Designing a minibinder against a CBS-domain protein

The target is a putative signal transduction protein with CBS domains from Synergistales, and the sequence used may be a single domain of it.

Target sequence: MRIADVMDRDLTALTVDSTLGEAIEVLSRHGLTGVPVVDDQLRLVGFLSEQDIVRAALPGYFEYLQDSFVIPDFGQFQNRLRRVSLERVEKYMVRKVISFQEDDSDFYVAMTLIKHNIKRAPVVLDGILAGMVNRADLLERIMCDELNGQA

The site centred on the target's strand from L11 to T15. Around it lay a charged loop (D8 to D10), a helix carrying E22 and R29, a loop carrying L42, and another strand at I128 to A130.

The starting binder had 94 residues: MEELKKKLEEIAKEILPDNTVIEKLEVYEEDGNVITVELTFRKDGKLYDLTISLWYKKNGKSFRIRSTEKDLVGKMIFRLRDKFLKAIMEYAKQ

Here is the predicted structure of the unmutated complex.
């Protein structure tokens, strides 16, 4: 089955001129852990996750210390988060986005999501954001294959 | 707001096939920072809903798109959504 036949067309997205503060609001408002970022032509240009936002608010050396359990100072993290919240998402978003084409098979997409430990990813049509796919929906679709019209 | 509604009506008539009936097209602004467009149309006896909300008065923009019909596939709905969102964004720049 083509991924375009099973993808979620309900979308939440940011534009490149969105701020990290707006990204946080969008993630919280919709219960999301990441959102696609699009340009003025609605082309997929990035993906911003809560991990990317947290990383932006942490000191650079935190990555160096992460083989031990270290909780950053709350006041420092809060101040840094407030500061970066005014910056544009394009500065912190992932640009090499794992995404799929409309003609990709659902099995290929499922295996790729599993391989990269990704729960959700964008689907594009000619580079333009068309939908989202997640592992749970793919599993349900595969289970119900060829019985969709009878349910 | 009437200008935007007329533009969206033109886009819908251009993209939707002749056997499509537009049941509802509403455009409204909430709290001075969210523009919402609601479109309901009927094709082949089936109702389709498309809702687009654009948040636009903060330091950037974000949008949400909802559709009640998940088995809609094809370039028509994609083009309609794409052109609607672009028109809403253009209006919000004013």

Its fourth strand paired with the target's strand through the backbones of K61, F63 and I65, while its second helix rested against the target's L42 and I128. A script chose the changes, and each candidate was compared with the baseline, the best design up to that point. All structures and binding outcomes here are computational predictions, and none comes from an assay.

1. With F to E at position 63 and L to M at position 85, the binder was predicted to bind far less readily. F63 had packed against the target's A13 and V38, and L85 against L42. No reliable pose emerged. Putting a charge on that nonpolar patch was a plausible cause, though the two changes could not be separated.

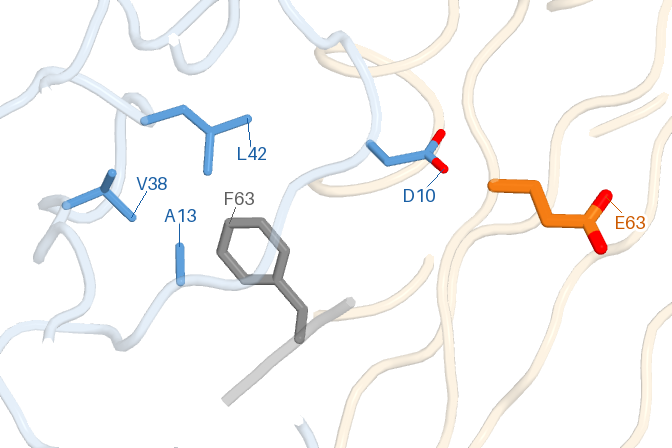
F to E at position 63, laid onto the earlier pose near target A13, V38 and L42, with the old side chain gray, the new one orange and target residues blue. Dashes in these pictures mark polar contacts in a single prediction; the text counts only contacts that most of the models share.

2. The candidate with R to K at position 64 and L to M at position 72 was judged about equivalent to the baseline in predicted binding. K64 settled against the target's H30, which arginine had only grazed, and position 72 lost its faint contact with R9. These conservative changes were not kept.

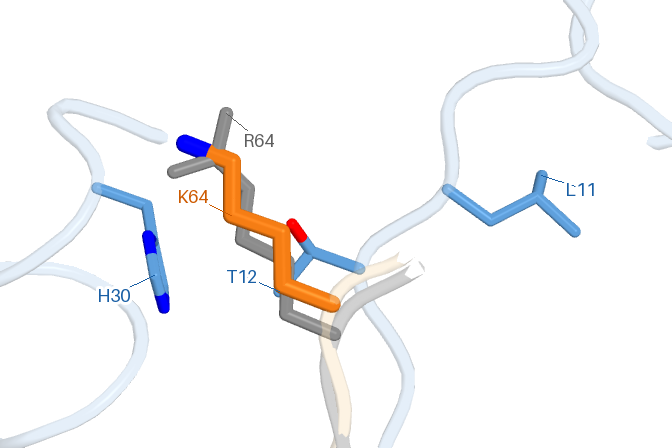
R to K at position 64, beside target L11, T12 and H30.

3. The predicted binding call for K to D at position 58 and K to R at position 70 was essentially no change. Position 58 had scarcely reached the target's E22 and now made no lasting contact. Position 70 lost a backbone hydrogen bond to the target's R9 and sat near the like-charged R141. New packing by the binder's K61 and S62 may have compensated. The baseline stayed.

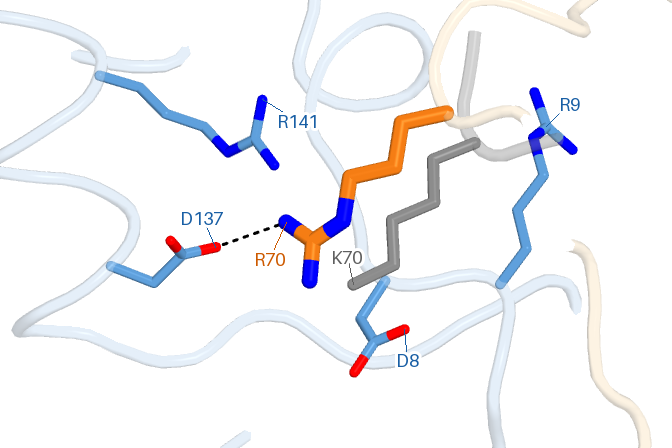
K to R at position 70, with target R9 and R141.

4. When R to H at position 66 and K to L at position 86 were introduced, predicted binding improved. H66 still packed on the target's D10 and added a hydrogen bond to it. L86 gave up contact with the target's Q41 but kept L42, a natural partner for a nonpolar side chain. Either could have helped, and both entered the baseline.

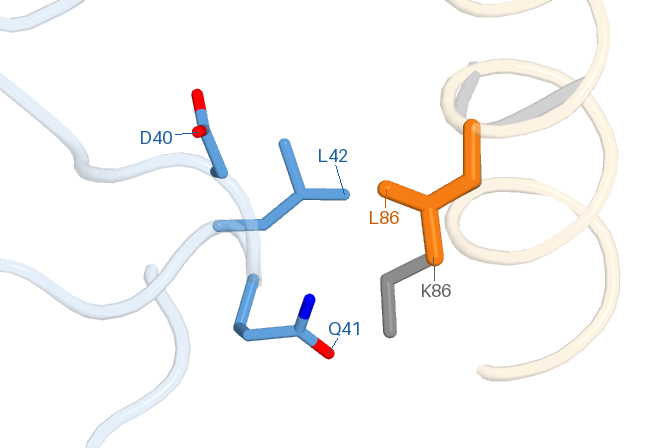
K to L at position 86, beside target D40, Q41 and L42.

5. The binder bearing N to D at position 59 and V to T at position 73 was predicted to engage less tightly than the baseline. N59's backbone had hydrogen-bonded to the target's E22, whereas D59 put a negative charge near it, suggesting repulsion in this pose. Position 73 remained marginal, and the binder's F78 lost contact with the target's I128.

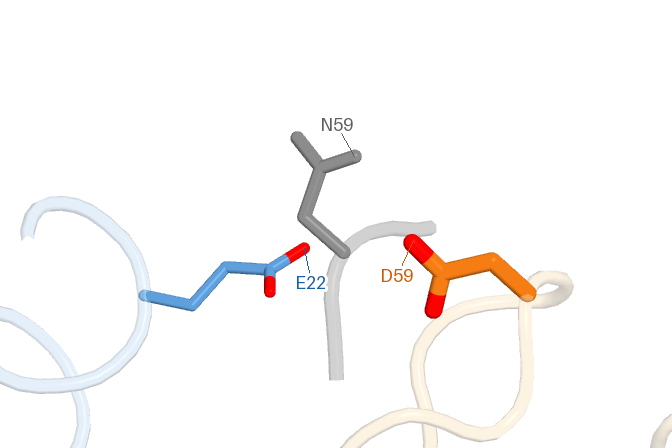
N to D at position 59 near target E22, with the old binder laid onto the new pose.

6. With N to A at position 59 and L to Y at position 85, the binder was expected to bind much less readily. No dependable pose remained to show what became of their contacts with the target's E22 and L42, respectively. Both replacements of L85 had now accompanied large losses, hinting that leucine fitted there, though neither was tested alone.

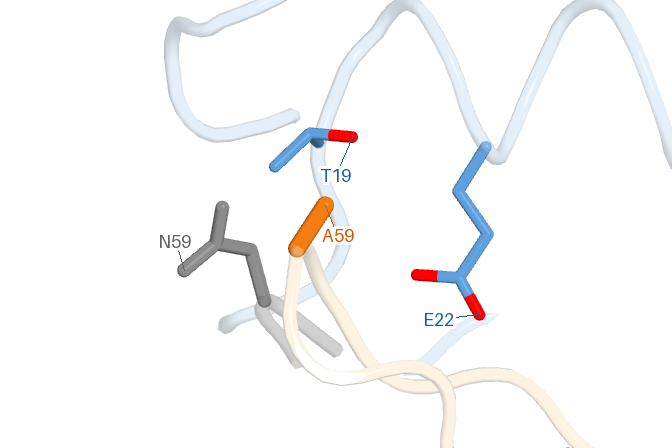
N to A at position 59, with target T19 and E22.

7. The candidate with K to F at position 61 and L to Y at position 86 was judged far worse in predicted binding. K61 had made backbone hydrogen bonds to the target's T15 and S18 and a salt bridge to D17, while L86 had packed on L42. Either rigid ring may have been hard to accommodate, but the pose was too uncertain to tell.

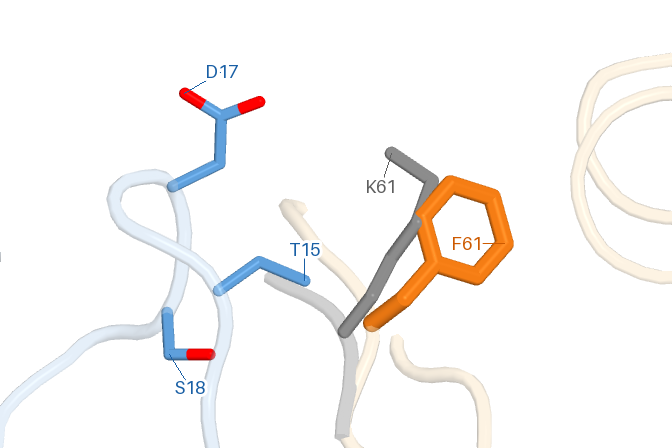
K to F at position 61, beside target T15, D17 and S18.

8. The computed binding call for I to H at position 65 and D to M at position 82 was a large loss. I65 had both paired with and packed against the target's L11, and D82 had rested on L42. The candidate found no convincing pose. Histidine is more polar and less suited to strands than isoleucine, which may have mattered.

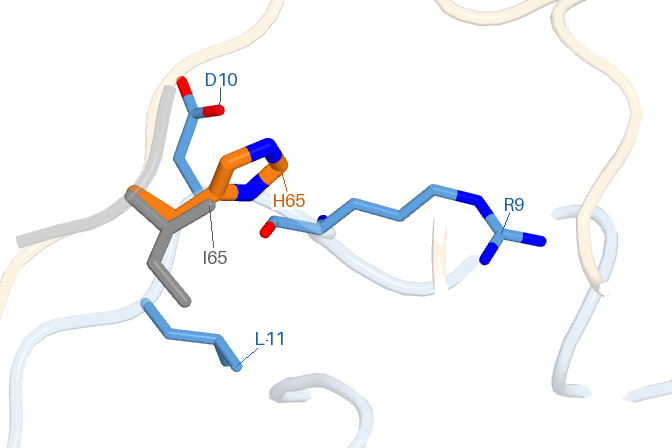
I to H at position 65, with target R9, D10 and L11.

9. When I to E at position 65 and L to R at position 86 were introduced, predicted binding declined sharply. Both changes put charges where nonpolar side chains had met target leucines, L11 and L42. The cost of shielding a charge from water could explain this, although no trustworthy pose was available to check.

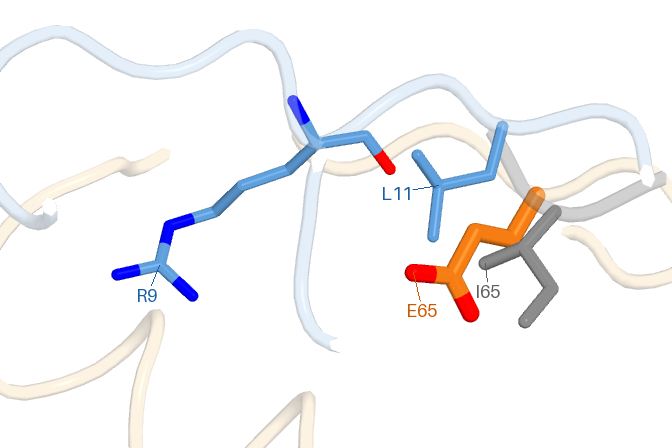
I to E at position 65, beside target R9 and L11.

10. The binder bearing S to R at position 62 and I to V at position 65 was modelled as engaging less tightly. R62 kept serine's contact with the target's L14, reached V26 and formed salt bridges with E22 and E25, but also approached the positive R29. V65 kept its backbone pairing with the target's L11 without packing on it, and the binder's W55 and F78 lost contacts. The new salt bridges apparently did not offset these costs.

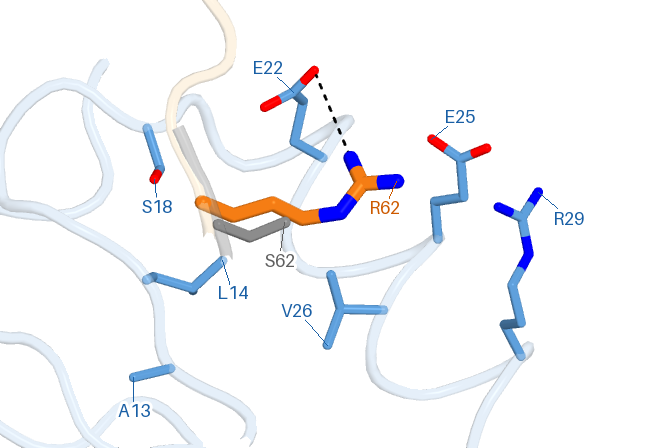
S to R at position 62, among target L14, E22, E25, V26 and R29.

11. With K to M at position 61 and K to R at position 75, the binder was predicted to bind far more readily. M61 kept the backbone bonds to the target's T15 and S18 while giving up the D17 salt bridge, and R75 made no stable contact. Elsewhere, the binder's K57 gained packing on the target's E22 and a salt bridge with E25. A flexible, uncharged side chain may suit position 61, but the contacts did not fully explain so large a gain. Both changes joined the baseline.

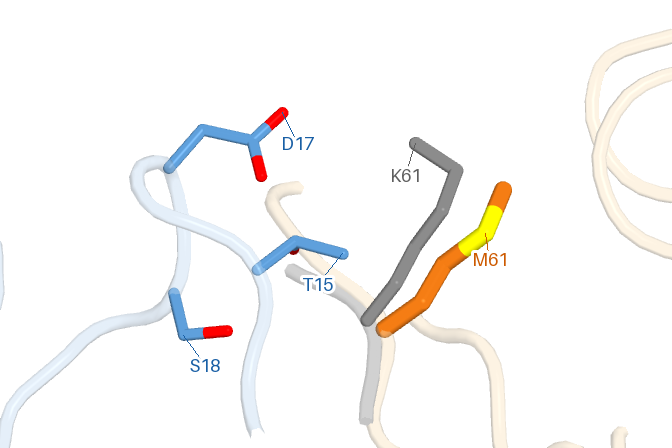
K to M at position 61, with target T15, D17 and S18.

12. The candidate with G to Q at position 60 and I to V at position 65 was judged far worse in predicted binding, and its pose was unresolved. G60 had only brushed the target around T15 and E22, while I65 had packed on L11. Glycine permits backbone angles that other residues resist, so the binder's loop may have depended on it.

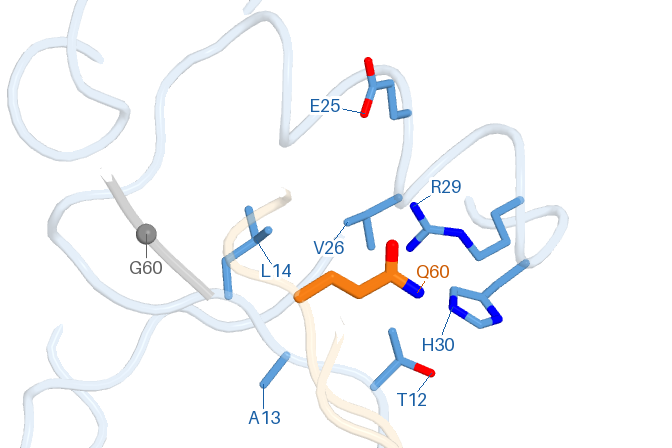
G to Q at position 60, laid onto the earlier pose near target L14, E25, V26 and R29.

13. The predicted binding call for L to V at position 72 and F to T at position 78 was little change. Position 72 lost only a slight contact. F78 had packed on the target's L125, I128 and A130, whereas T78 hydrogen-bonded to R9, as did the binder's R81. Polar contacts seemed able to stand in for that packing. Neither change was kept.

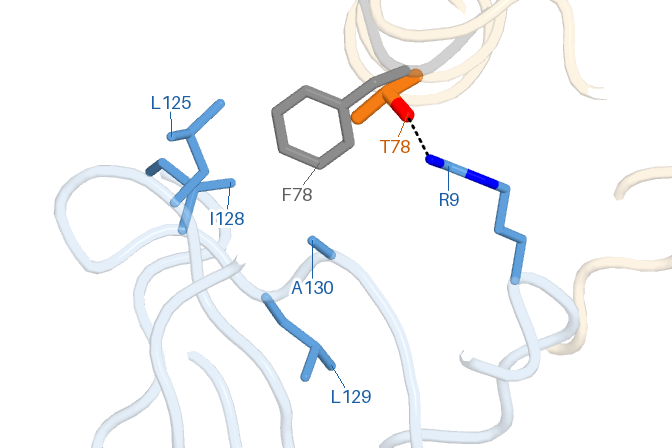
F to T at position 78, with target R9, L125, I128 and A130.

14. When N to Y at position 59 and G to H at position 60 were introduced, computed binding fell steeply. N59 had been resting on the target's T19, with G60 lightly touching nearby residues. No credible pose was found. Two bulky rings may have distorted the loop, again consistent with a need for glycine.

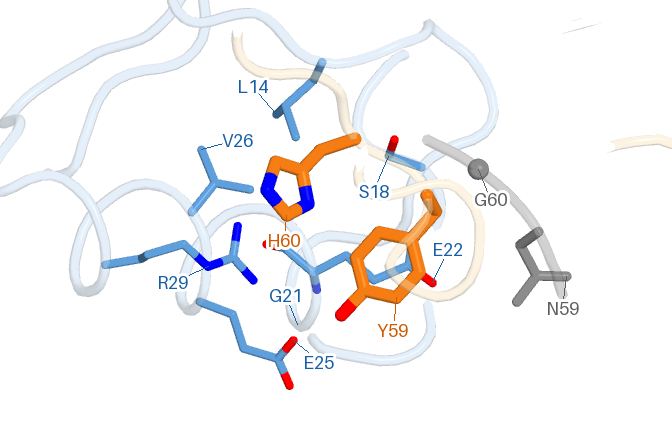
N to Y at position 59 and G to H at position 60, laid onto the earlier pose near target S18, E22 and E25.

15. The binder bearing N to D at position 59 and S to D at position 67 was expected to engage about as tightly as the baseline. D59 left the target's T19 for a salt bridge with R88, and D67 traded a backbone bond to D10 for a salt bridge with R9. Aspartate 59 had faced an acid in candidate 5, so its effect probably depended on its surroundings. The baseline was unchanged.

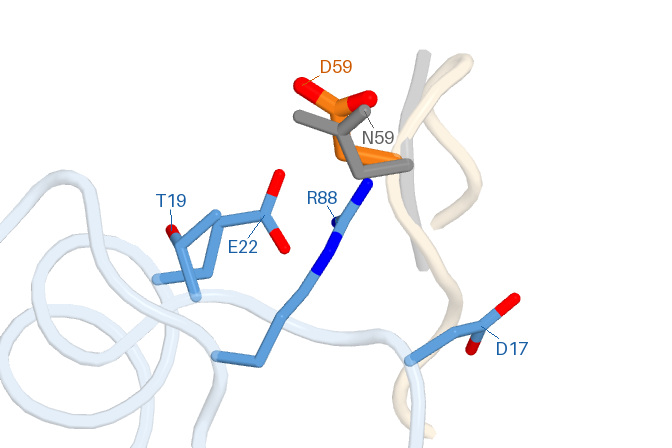
N to D at position 59, with target T19, E22 and R88.

16. With I to V at position 65 and K to Q at position 70, the binder was predicted to bind more readily. V65 retained both pairing and packing with the target's L11. Q70 packed on the target's R9, where lysine had no lasting contact, perhaps because a neutral side chain avoided repulsion. The binder's F78 and R81 also shifted toward R9. Both changes were carried forward, and they suggested that valine alone had not caused the losses in candidates 10 and 12.

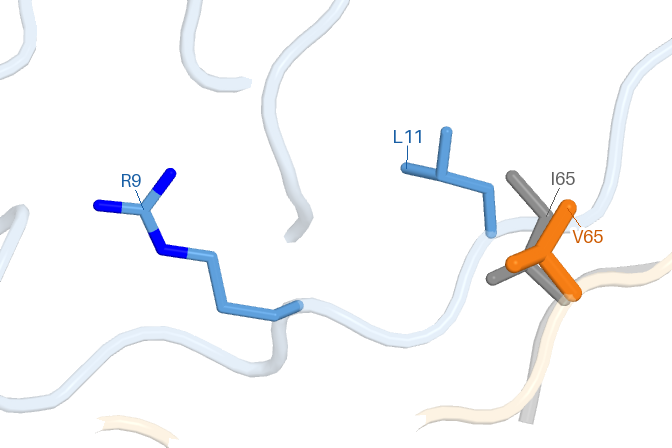
I to V at position 65, beside target R9 and L11.

17. The candidate with S to N at position 67 and G to V at position 74 was judged far worse in predicted binding. N67 kept the backbone bond to the target's D10, and position 74 had no regular target contact before or after. However, the binder's V65 lost its packing on L11, and R81 switched from the target's R9 to L129. Valine may have crowded the binder's own fold, but the contacts left the size of the loss unexplained.

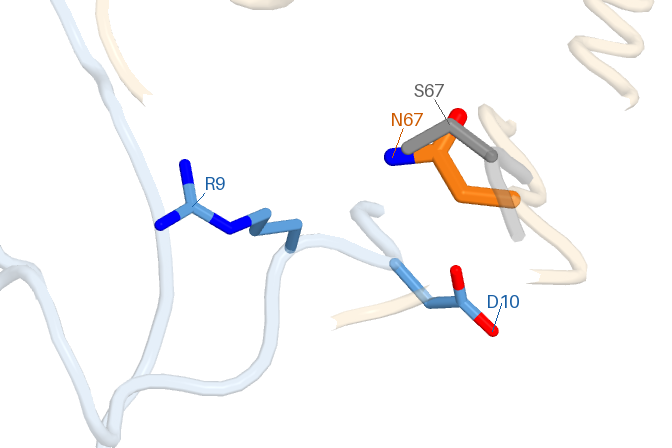
S to N at position 67, with target R9 and D10.

18. The computed binding call for M to R at position 61 and F to P at position 63 was a large loss, with no reliable pose. M61 had paired with the target's T15, while F63 had paired with A13 and packed on L11, A13, V38 and L42. Proline lacks a backbone NH and probably disrupted the pairing, though arginine may also have contributed.

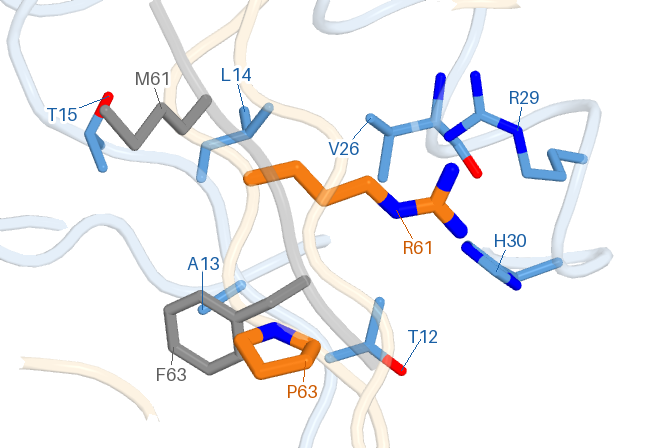
M to R at position 61 and F to P at position 63, laid onto the earlier pose near target A13, L14 and T15.

The best design was candidate 16, which carried M61, V65, H66, Q70, R75 and L86. It was predicted to bind far better than the start, with a confidently modelled interface.

Final sequence: MEELKKKLEEIAKEILPDNTVIEKLEVYEEDGNVITVELTFRKDGKLYDLTISLWYKKNGMSFRVHSTEQDLVGRMIFRLRDKFLLAIMEYAKQ

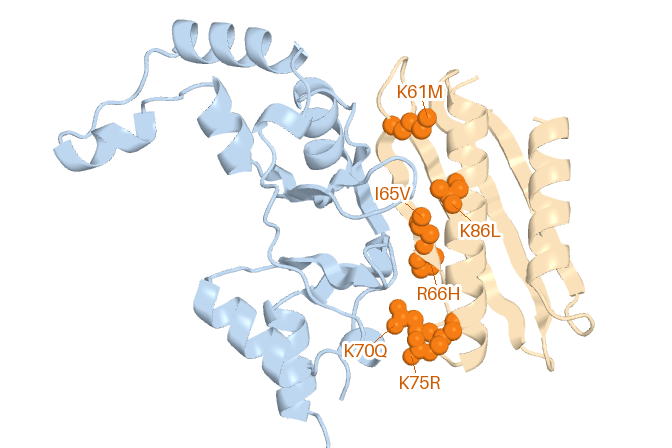
The final complex, with the target pale blue, the binder pale orange and side chains that differ from the start as orange spheres.

Changes always came in pairs, so preferences at single positions remain inferences. The predictions favored a binder strand whose positions 61, 63 and 65 paired with the target's T15, A13 and L11. These suited methionine, phenylalanine and a branched nonpolar residue, respectively. Near the target's D10 and R9, they favored a hydrogen-bonding histidine at binder position 66 and a neutral glutamine at 70. On the binder's helix, leucines at 85 and 86 covered the target's L42 alongside D82, while position 78 appeared more tolerant.

The predictions argued against charges or proline at binder position 63, polar residues at 65, large rings at 61, 85 or 86, and replacing the glycines at 60 and 74. Extra salt bridges did not reliably improve predicted binding, and the favored designs consistently preserved the strand pairing and the nonpolar packing beside it.